The target was a DUF3168 domain-containing protein from Moraxellaceae.

Target sequence: MNAKKLICQTLRPLVNGRVYPVQVPENSKAAVDGKSYIIYTDAATQPQTSNDGYEGHEYGLYQIDVYSPSYETTDELMMQVINALNNIKAEIGSRQSIPDPNPKLYRQTLDIHVWGTTF

Starting nanobody, numbered sequentially along the chain: QVKLEESGGGSVQAGGSLRLSCAASGHTSSYYTAGWFRQVPGKEREGVARISLFSGRTWYADSVRDRFTISQDNAKNTVYLQMNSLKLEDTAIYYCTLGTNIDVDDTDPLDVWGQGTQVTVSS

Predicted structure:
């Protein structure tokens, strides 16, 4: 399974499907207002291939951002994200709180590494 | 198979208290939150309270904040809703849920629901 697809499938149940690549689309801005949501971004990917007819794998660095209207909810959601990603054997990297330009939003970011297939 | 059984419903005068219980049986390790919803017949059901099964953090609808308390007893696989200072508008069928959503009103098709328990508040 593609690593981005696996990440998205894993995280959607936590936020009623409010998981988006890179940014919230303009048409979804109303759906996330006052709600928790998740952004995932592929920061770097490297295909893994072999000459033995072995199908390639991709190993990638992904950034997971969680947003919510309160710090405590953001902190809890990130804990649940980490737990869910551990269940698919993602490698958990750094985690930090990042101030958001919107003062009503709280944000935490998580770096992860995931193996996936290119097909 | 996970099953939820609610209990503790009944009739009470306004200003009174009730404690609802929700006992879970089966394999519950796939669920991150427990919650209570309520529904007045003919209306949309609404979220009442939610608790993280990991951290014990709680969230409440504005209409019940400071009157209702959600809690858990992990040893008994049971979630409680203590309802104080009950009002006529609290009359509804109360449903217990297990799921993964964190926000009070969110639902998912894979959530587990109890059959509901009636709470009736009279003047």
């Amino acid at each position: 399974m593609n690593a981005k697809k696996l990440i998205c499938q894993t995280l959607r149940p936590l936020v009623n499907g409010r998981v988006y690549p890179v940014q919230v689309p303009e048409n979804s801005k109303a759906a996330v207002d006052g709600k928790s949501y998740i952004i995932y971004t592929d920061a770097a990917t490297q295909p893994q291939t072999s000459n033995d007819g072995y199908e390639g794998h991709e190993y990638g660095l992904y950034q997971i951002d969680v947003y919510s209207p309160s710090y405590e909810t953001t902190d809890e959601l990130m804990m649940q994200v980490i737990n869910a990603l551990n269940n698919i054997k993602a490698e958990i990297g750094s985690r930090q709180s990042i101030p958001d330009p919107n003062p009503k939003l709280y944000r935490q970011t998580l770096d992860i590494h995931v193996w996936g297939t290119t097909f | 198979q996970v099953k939820l059984e609610e209990s503790g419903g009944g009739s009470v005068q306004a200003g009174g208290s009730l404690r609802l219980s929700c006992a879970a049986s089966g394999h519950t390790s796939s669920y991150y939150t427990a919650g209570w919803f309520r529904q007045v017949p003919g209306k949309e059901r609404e979220g009442v309270a939610r608790i993280s099964l990991f951290s014990g953090r709680t969230w409440y609808a504005d209409s019940v904040r400071d009157r209702f308390t959600i809690s858990q007893d992990n040893a008994k696989n049971t979630v409680y809703l203590q309802m104080n200072s009950l009002k006529l508008e609290d009359t509804a069928i109360y449903y217990c849920t297990l799921g993964t959503n964190i926000d009070v009103d969110d639902t998912d098709p894979l959530d587990v629901w109890g059959q509901g328990t009636q709470v009736t508040v009279s003047s």

All structures and outcomes here came from predictions of the interface, and none was checked by experiment.

Step 1 was N101Q/D106H, both in the nanobody's CDR3. N101 had hydrogen-bonded to the backbone of target N16, while D106 lay against N16 and formed a salt bridge with target R18. The pair was predicted to destabilize the complex, and the starting design remained the parent sequence. The variant could not be placed reliably on the target. Glutamine may have been too long for the backbone contact, or histidine a poor neighbor for R18, but the two effects could not be separated.

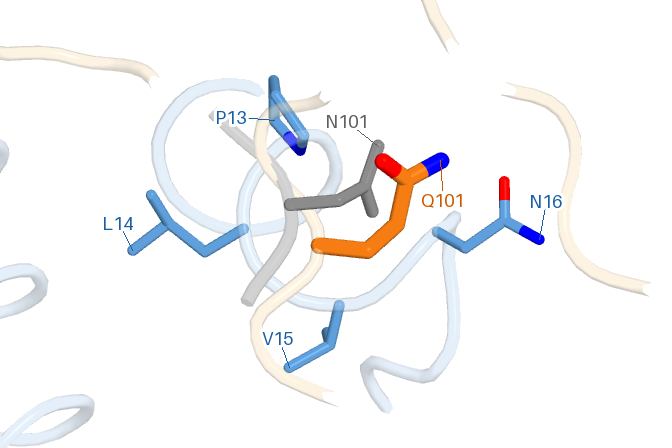
N101Q beside target P13, L14, V15 and N16, with the old side chain in gray, the new one in orange and the target's residues in blue. These views use one predicted model apiece and draw its polar contacts as dashes; a bond that most other predictions lack is treated as absent in the text.

Step 2 combined R57K in CDR2 with D103E in CDR3. R57 had formed salt bridges with target D75 and E76 and a hydrogen bond to the backbone of E72. D103 had paired with target R18 and hydrogen-bonded to S36. The prediction was a less stable complex, so neither change was kept. No dependable binding mode emerged. Since both charges were preserved, side-chain reach or shape probably mattered at one position or both.

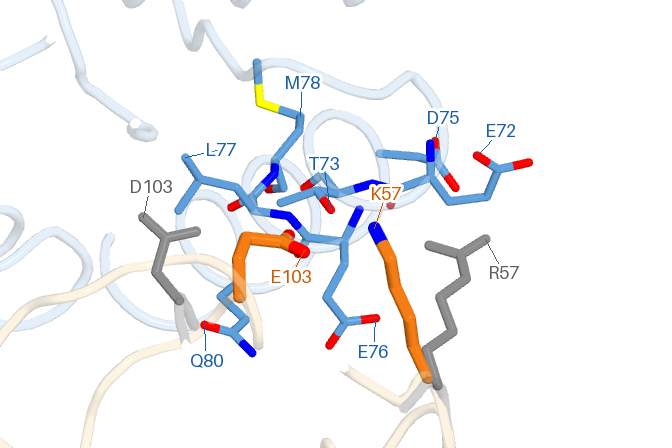
R57K/D103E overlaid on the parent's pose, with target E72, T73, D75 and E76.

Step 3 introduced F54Q/N101V. F54, in CDR2, had only grazed target E76, and N101 had its hydrogen bond to the backbone of target N16. Together the changes were predicted to stabilize the complex, and the variant became the parent sequence. Q54 stayed at the margin, near target E76 and Q80, while V101 rested against target V15 and N16. The adjacent binder residue I102 gained side-chain contact and a backbone hydrogen bond with target L14. Binder R57 gave up its bonds to target E72 and D75 and found one to T73. A compact, branched valine may have seated CDR3 more closely, although Q54 could also have contributed.

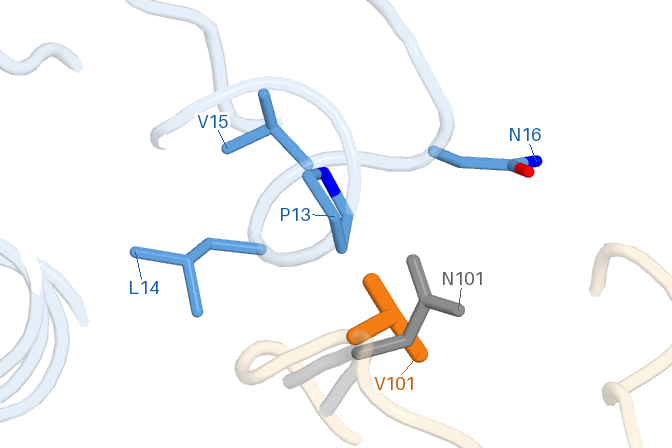
N101V with target P13, L14, V15 and N16.

In step 4, T100R/D103T altered CDR3 again. T100 had nestled against target P13 and hydrogen-bonded to its backbone. In the new parent, D103 bonded to target S36 and touched T73. This combination was predicted to destabilize the complex and was dropped. Its position on the target was uncertain. Arginine was plausibly too large to reproduce threonine's close approach to the helix, though the part played by T103 was unknown.

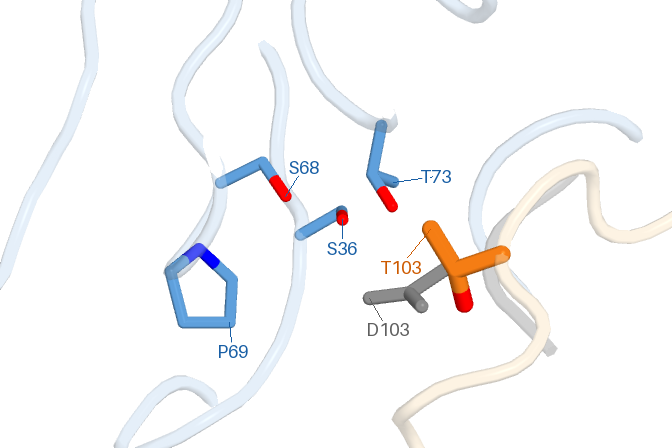
D103T near target S36, S68, P69 and T73.

Step 5 tried T100N/D103Y at the same positions, where T100 held target P13 and D103 met target S36 and T73. A large loss of stability was predicted, leaving the parent sequence unchanged. Again there was no trustworthy arrangement to inspect. Asparagine can donate a hydrogen bond but lacks threonine's methyl group and branching, and tyrosine is much bulkier than aspartate. Either could have disturbed the loop's fit.

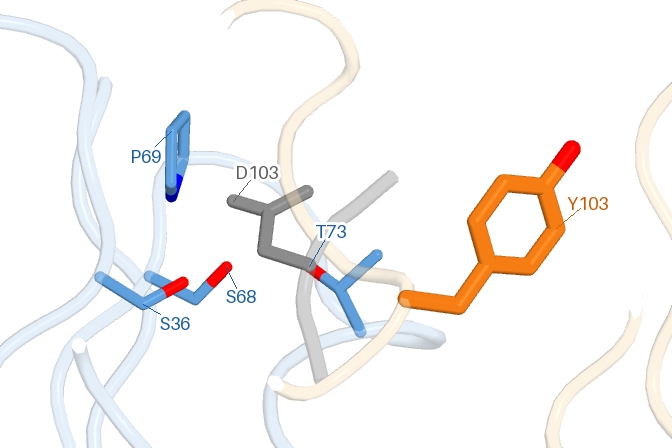
D103Y near target S36, S68, P69 and T73.

Step 6 was S55N/D108G. S55, in CDR2, had hydrogen-bonded to target E76, and D108, in CDR3, had formed salt bridges with target R18 and K35. The changes were predicted to destabilize the complex severely and were discarded. The nanobody took up no well-defined position. Glycine removed a negative charge facing a basic patch and probably loosened the loop, while asparagine may have fitted E76 less well than the shorter serine.

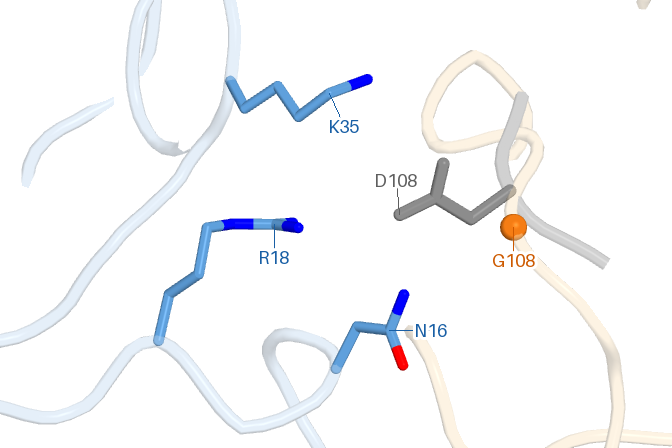
D108G with target N16, R18 and K35.

Step 7 made the CDR3 changes D103L/D106E. D103 had contacted target S36 and T73, and D106 had been salt-bridged to target R18 and K35. The complex was predicted to be more stable, and both changes entered the parent sequence. L103 only brushed target T73, and E106 had no persistent partner. The gains appeared nearby, as binder V101 reached target L14 and binder V104 settled against target P69 and T73. Meanwhile, binder S52 and R57 lost their hydrogen bonds to target E76 and T73, respectively, and I102 lost its side-chain contact with target L14. The pair may have let the loop present its nonpolar residues better, and neither original aspartate was indispensable.

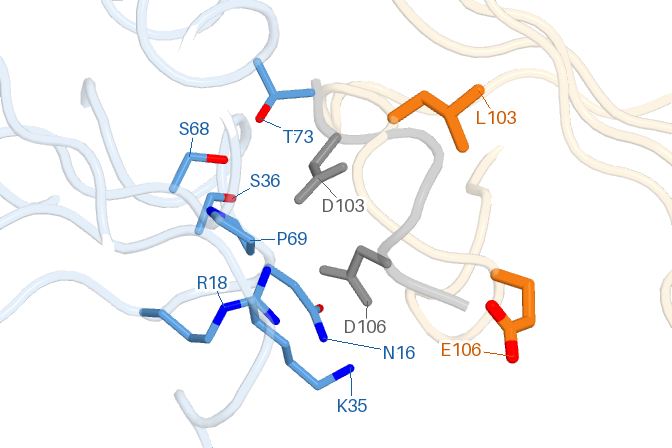
D103L/D106E with target N16, R18, K35, S36, P69 and T73.

Step 8 was the single change R57A. By then this CDR2 arginine lay along target E72 and formed salt bridges with E72 and E76. Alanine was predicted to destabilize the complex greatly, so arginine stayed. A57 made no lasting contact. In CDR3, V104 left target P69 and T73 and D105 lost its salt bridge to target K35. New contacts from binder L103 to T73, and from binder E106 and D108 to K35, did not compensate. The long, positive side chain probably anchored CDR2 on the acidic helix and helped hold CDR3 in place.

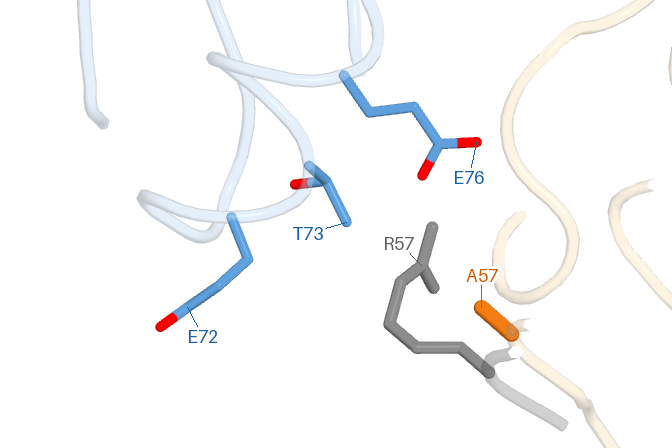
R57A facing target E72, T73 and E76.

In step 9, P109V replaced a CDR3 proline that had rested against target N16. The predicted result was a far less stable complex, and the change was not retained. No reliable placement was found. Valine is nonpolar and similar in size, so the likelier loss was proline's ring, which restricts the backbone and may have maintained the loop's shape.

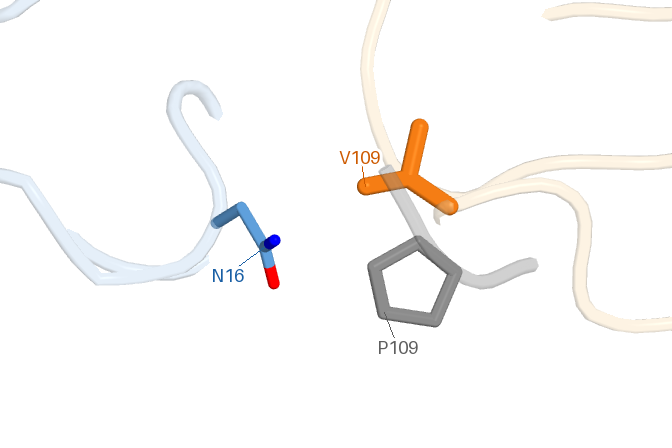
P109V beside target N16.

Step 10 paired L103I with D105Y in CDR3. L103 had made only glancing contact with target T73, and D105 had formed a salt bridge with target K35. These changes were predicted to destabilize the complex substantially, and the parent sequence stood. I103 sat more firmly on T73 and binder S52 regained its bond to target E76, but Y105 found no consistent partner. Binder V104 lost target P69, and binder Y32 and Q54 lost hydrogen bonds to target Q80. Removing the charge opposite K35 was a plausible cause, though the branching of isoleucine could also have shifted the loop.

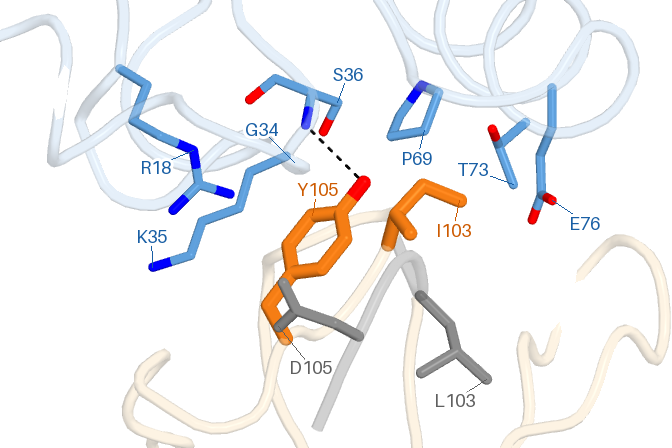
L103I/D105Y with target R18, K35, S36, P69 and T73.

Step 11 was Y32M, in CDR1. The tyrosine had lain against target L14 and Q80 and hydrogen-bonded to Q80 and N83. Methionine was predicted to stabilize the complex and was carried into the parent sequence. M32 kept the contacts with L14 and Q80 without the hydrogen bonds. Binder S52 recovered its bond to target E76, while binder Q54 lost its bond to Q80. A flexible, nonpolar side chain may have fitted between these helical residues better than a rigid ring.

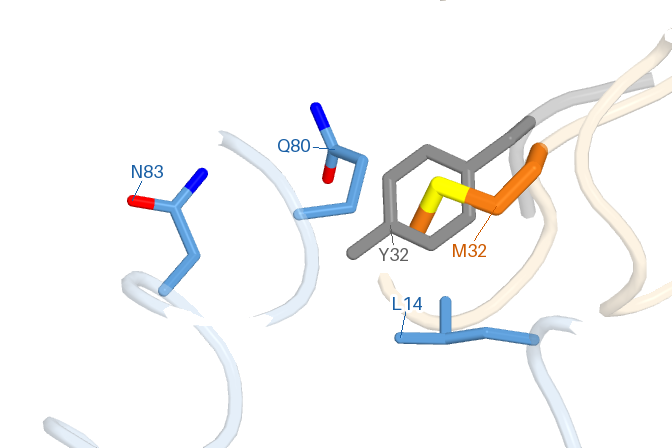
Y32M with target L14, Q80 and N83.

Step 12, Q54F, restored the original CDR2 residue in place of a glutamine that only skimmed target Q80. The reversal was predicted to destabilize the complex, so Q54 remained. F54 made broader contact, spanning target E76, M79 and Q80, but binder M32 lost target L14 and binder R57 no longer lay along target E72. The ring may have gained its own contacts by displacing more useful ones.

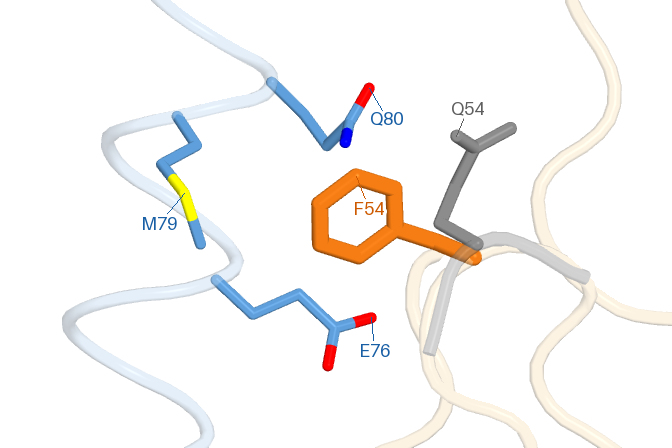
Q54F with target E76, M79 and Q80.

Step 13 brought V101G/D108N into CDR3. V101 had touched target L14 and N16 and shared a backbone hydrogen bond with P13. D108 had touched target N16 and paired with R18. A sharp fall in stability was predicted, and the variant was set aside. The nanobody shifted on the target, leaving G101 only faintly in touch with target L14 and Q80. N108 kept N16 but lost the salt bridge to R18, which binder E106 took over. Binder I102 lost its backbone bond to L14, and binder V104 left target P69 and T73. Glycine's flexibility and missing side chain may have unseated the loop, with the lost charge possibly adding to the effect.

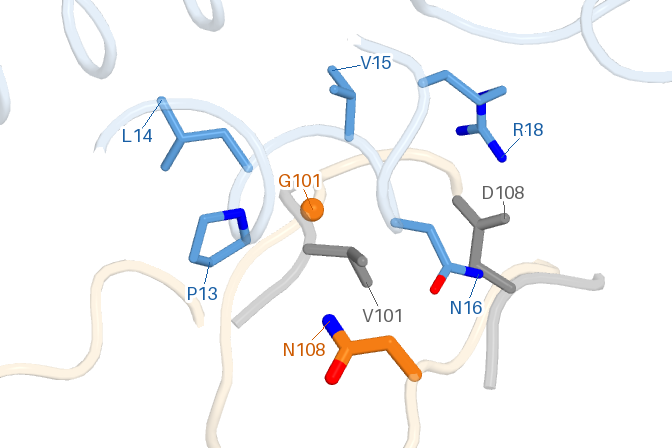
V101G/D108N with target P13, L14, V15, N16 and R18.

Step 14 changed only T100, to leucine (T100L). The threonine still sat against target P13 and hydrogen-bonded to its backbone. This was predicted to destabilize the complex strongly, and threonine was kept. The variant had no convincing binding mode. Leucine is larger and has no hydroxyl, which suggested that the site needed a small polar side chain, in keeping with the earlier variants carrying arginine or asparagine there.

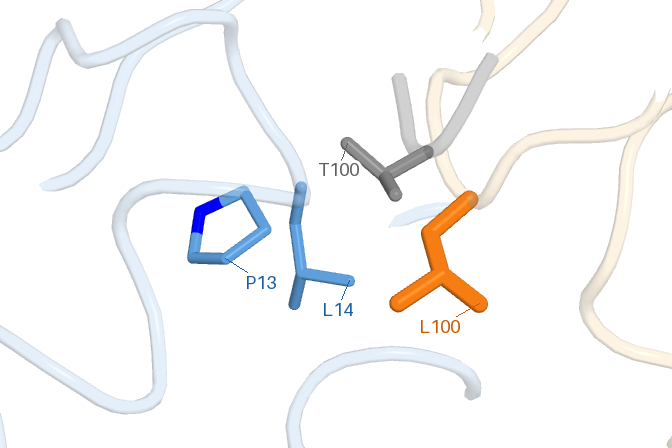
T100L beside target P13 and L14.

Step 15 was T100I/V101G, replacing the CDR3 residues that held target P13, L14 and N16. The complex was predicted to be much less stable, and neither change was adopted. The interface could not be modelled with confidence. Isoleucine kept threonine's branching but not its hydroxyl. However, G101 had already appeared in an unfavorable variant, so the loss could not be assigned to isoleucine alone.

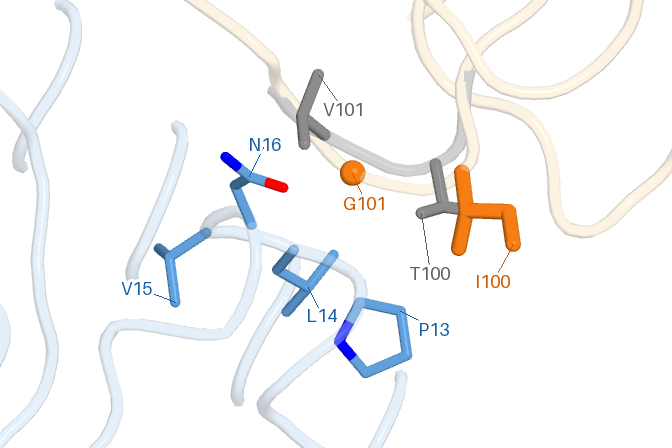
T100I/V101G overlaid on the parent's pose, with target P13, L14, V15 and N16.

Step 16 combined R57Q with T107Y. R57 had its salt bridges to target E72 and E76, and T107, in CDR3, had hydrogen-bonded to target K35. The pair was predicted to destabilize the complex heavily and was not carried forward. No clear docking position resulted. Glutamine can form hydrogen bonds but cannot offset the charge of the glutamates, and tyrosine may have been too large to replace threonine beside K35.

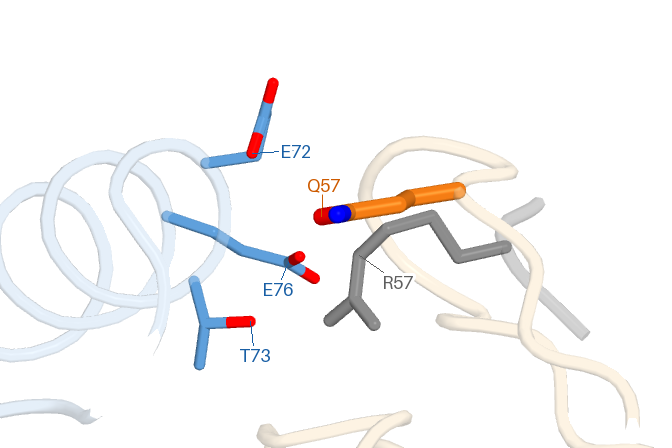
R57Q facing target E72, T73 and E76.

In step 17, R57T replaced the same arginine, paired with target E72 and E76, without any other change. A major destabilization of the complex was predicted, and the parent sequence was retained. The nanobody's placement was again uncertain. As with alanine, a short neutral residue probably lacked both the reach and the charge that this helix favored.

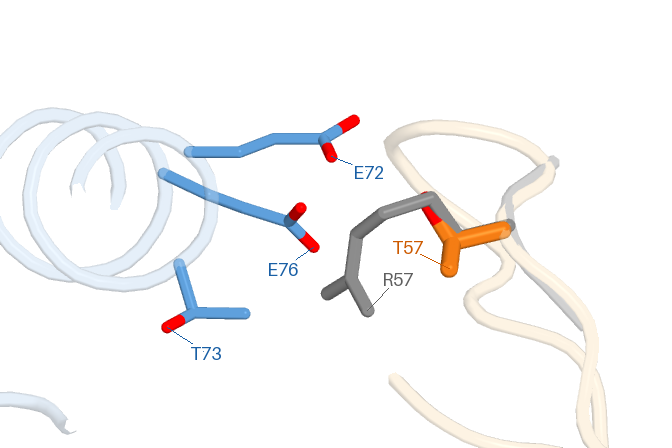
R57T overlaid on the parent's pose, with target E72, T73 and E76.

The best design overall was the one from step 11, carrying Y32M/F54Q/N101V/D103L/D106E. It was predicted to form a far more stable complex than the starting nanobody, with a confidently modelled interface.

Final sequence: QVKLEESGGGSVQAGGSLRLSCAASGHTSSYMTAGWFRQVPGKEREGVARISLQSGRTWYADSVRDRFTISQDNAKNTVYLQMNSLKLEDTAIYYCTLGTVILVDETDPLDVWGQGTQVTVSS

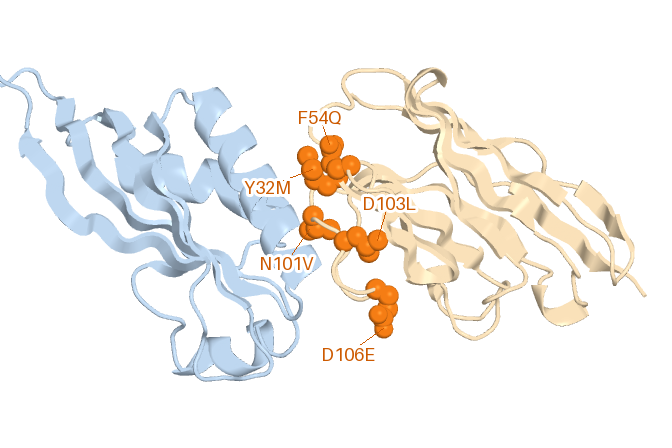
The whole final complex, with the target in pale blue, the binder in pale orange and the side chains that differ from the start as orange spheres.

On the target's acidic helix, the predictions favored a long, positive side chain at binder position 57 to meet E72 and E76, supported by the small hydroxyl residues S52 and S55 bonding to E76. Alanine and threonine at 57 were each very unfavorable, and lysine and glutamine, tried only in pairs, offered no substitute for arginine.

Around target P13, L14 and N16, the predictions favored a close fit from CDR3: a small hydroxyl side chain at 100, a compact nonpolar one at 101, backbone hydrogen bonds from V101 and I102, and a rigid proline at 109. Further nonpolar contact came from binder I102 on target L77, V104 on target P69 and T73, and M32, preferred to tyrosine, on target L14 and Q80. The basic target residues K35 and R18 were met by binder aspartates at 105 and 108, with T107 bonding to K35, whereas positions 103 and 106 needed little direct contact.

The changes to avoid, according to the predictions, were a bulky residue at 100, loss of the proline at 109 and phenylalanine at 54. Glycine at 101 and neutral residues at 105 or 108 also appeared only in much less favorable variants, although always alongside a second change.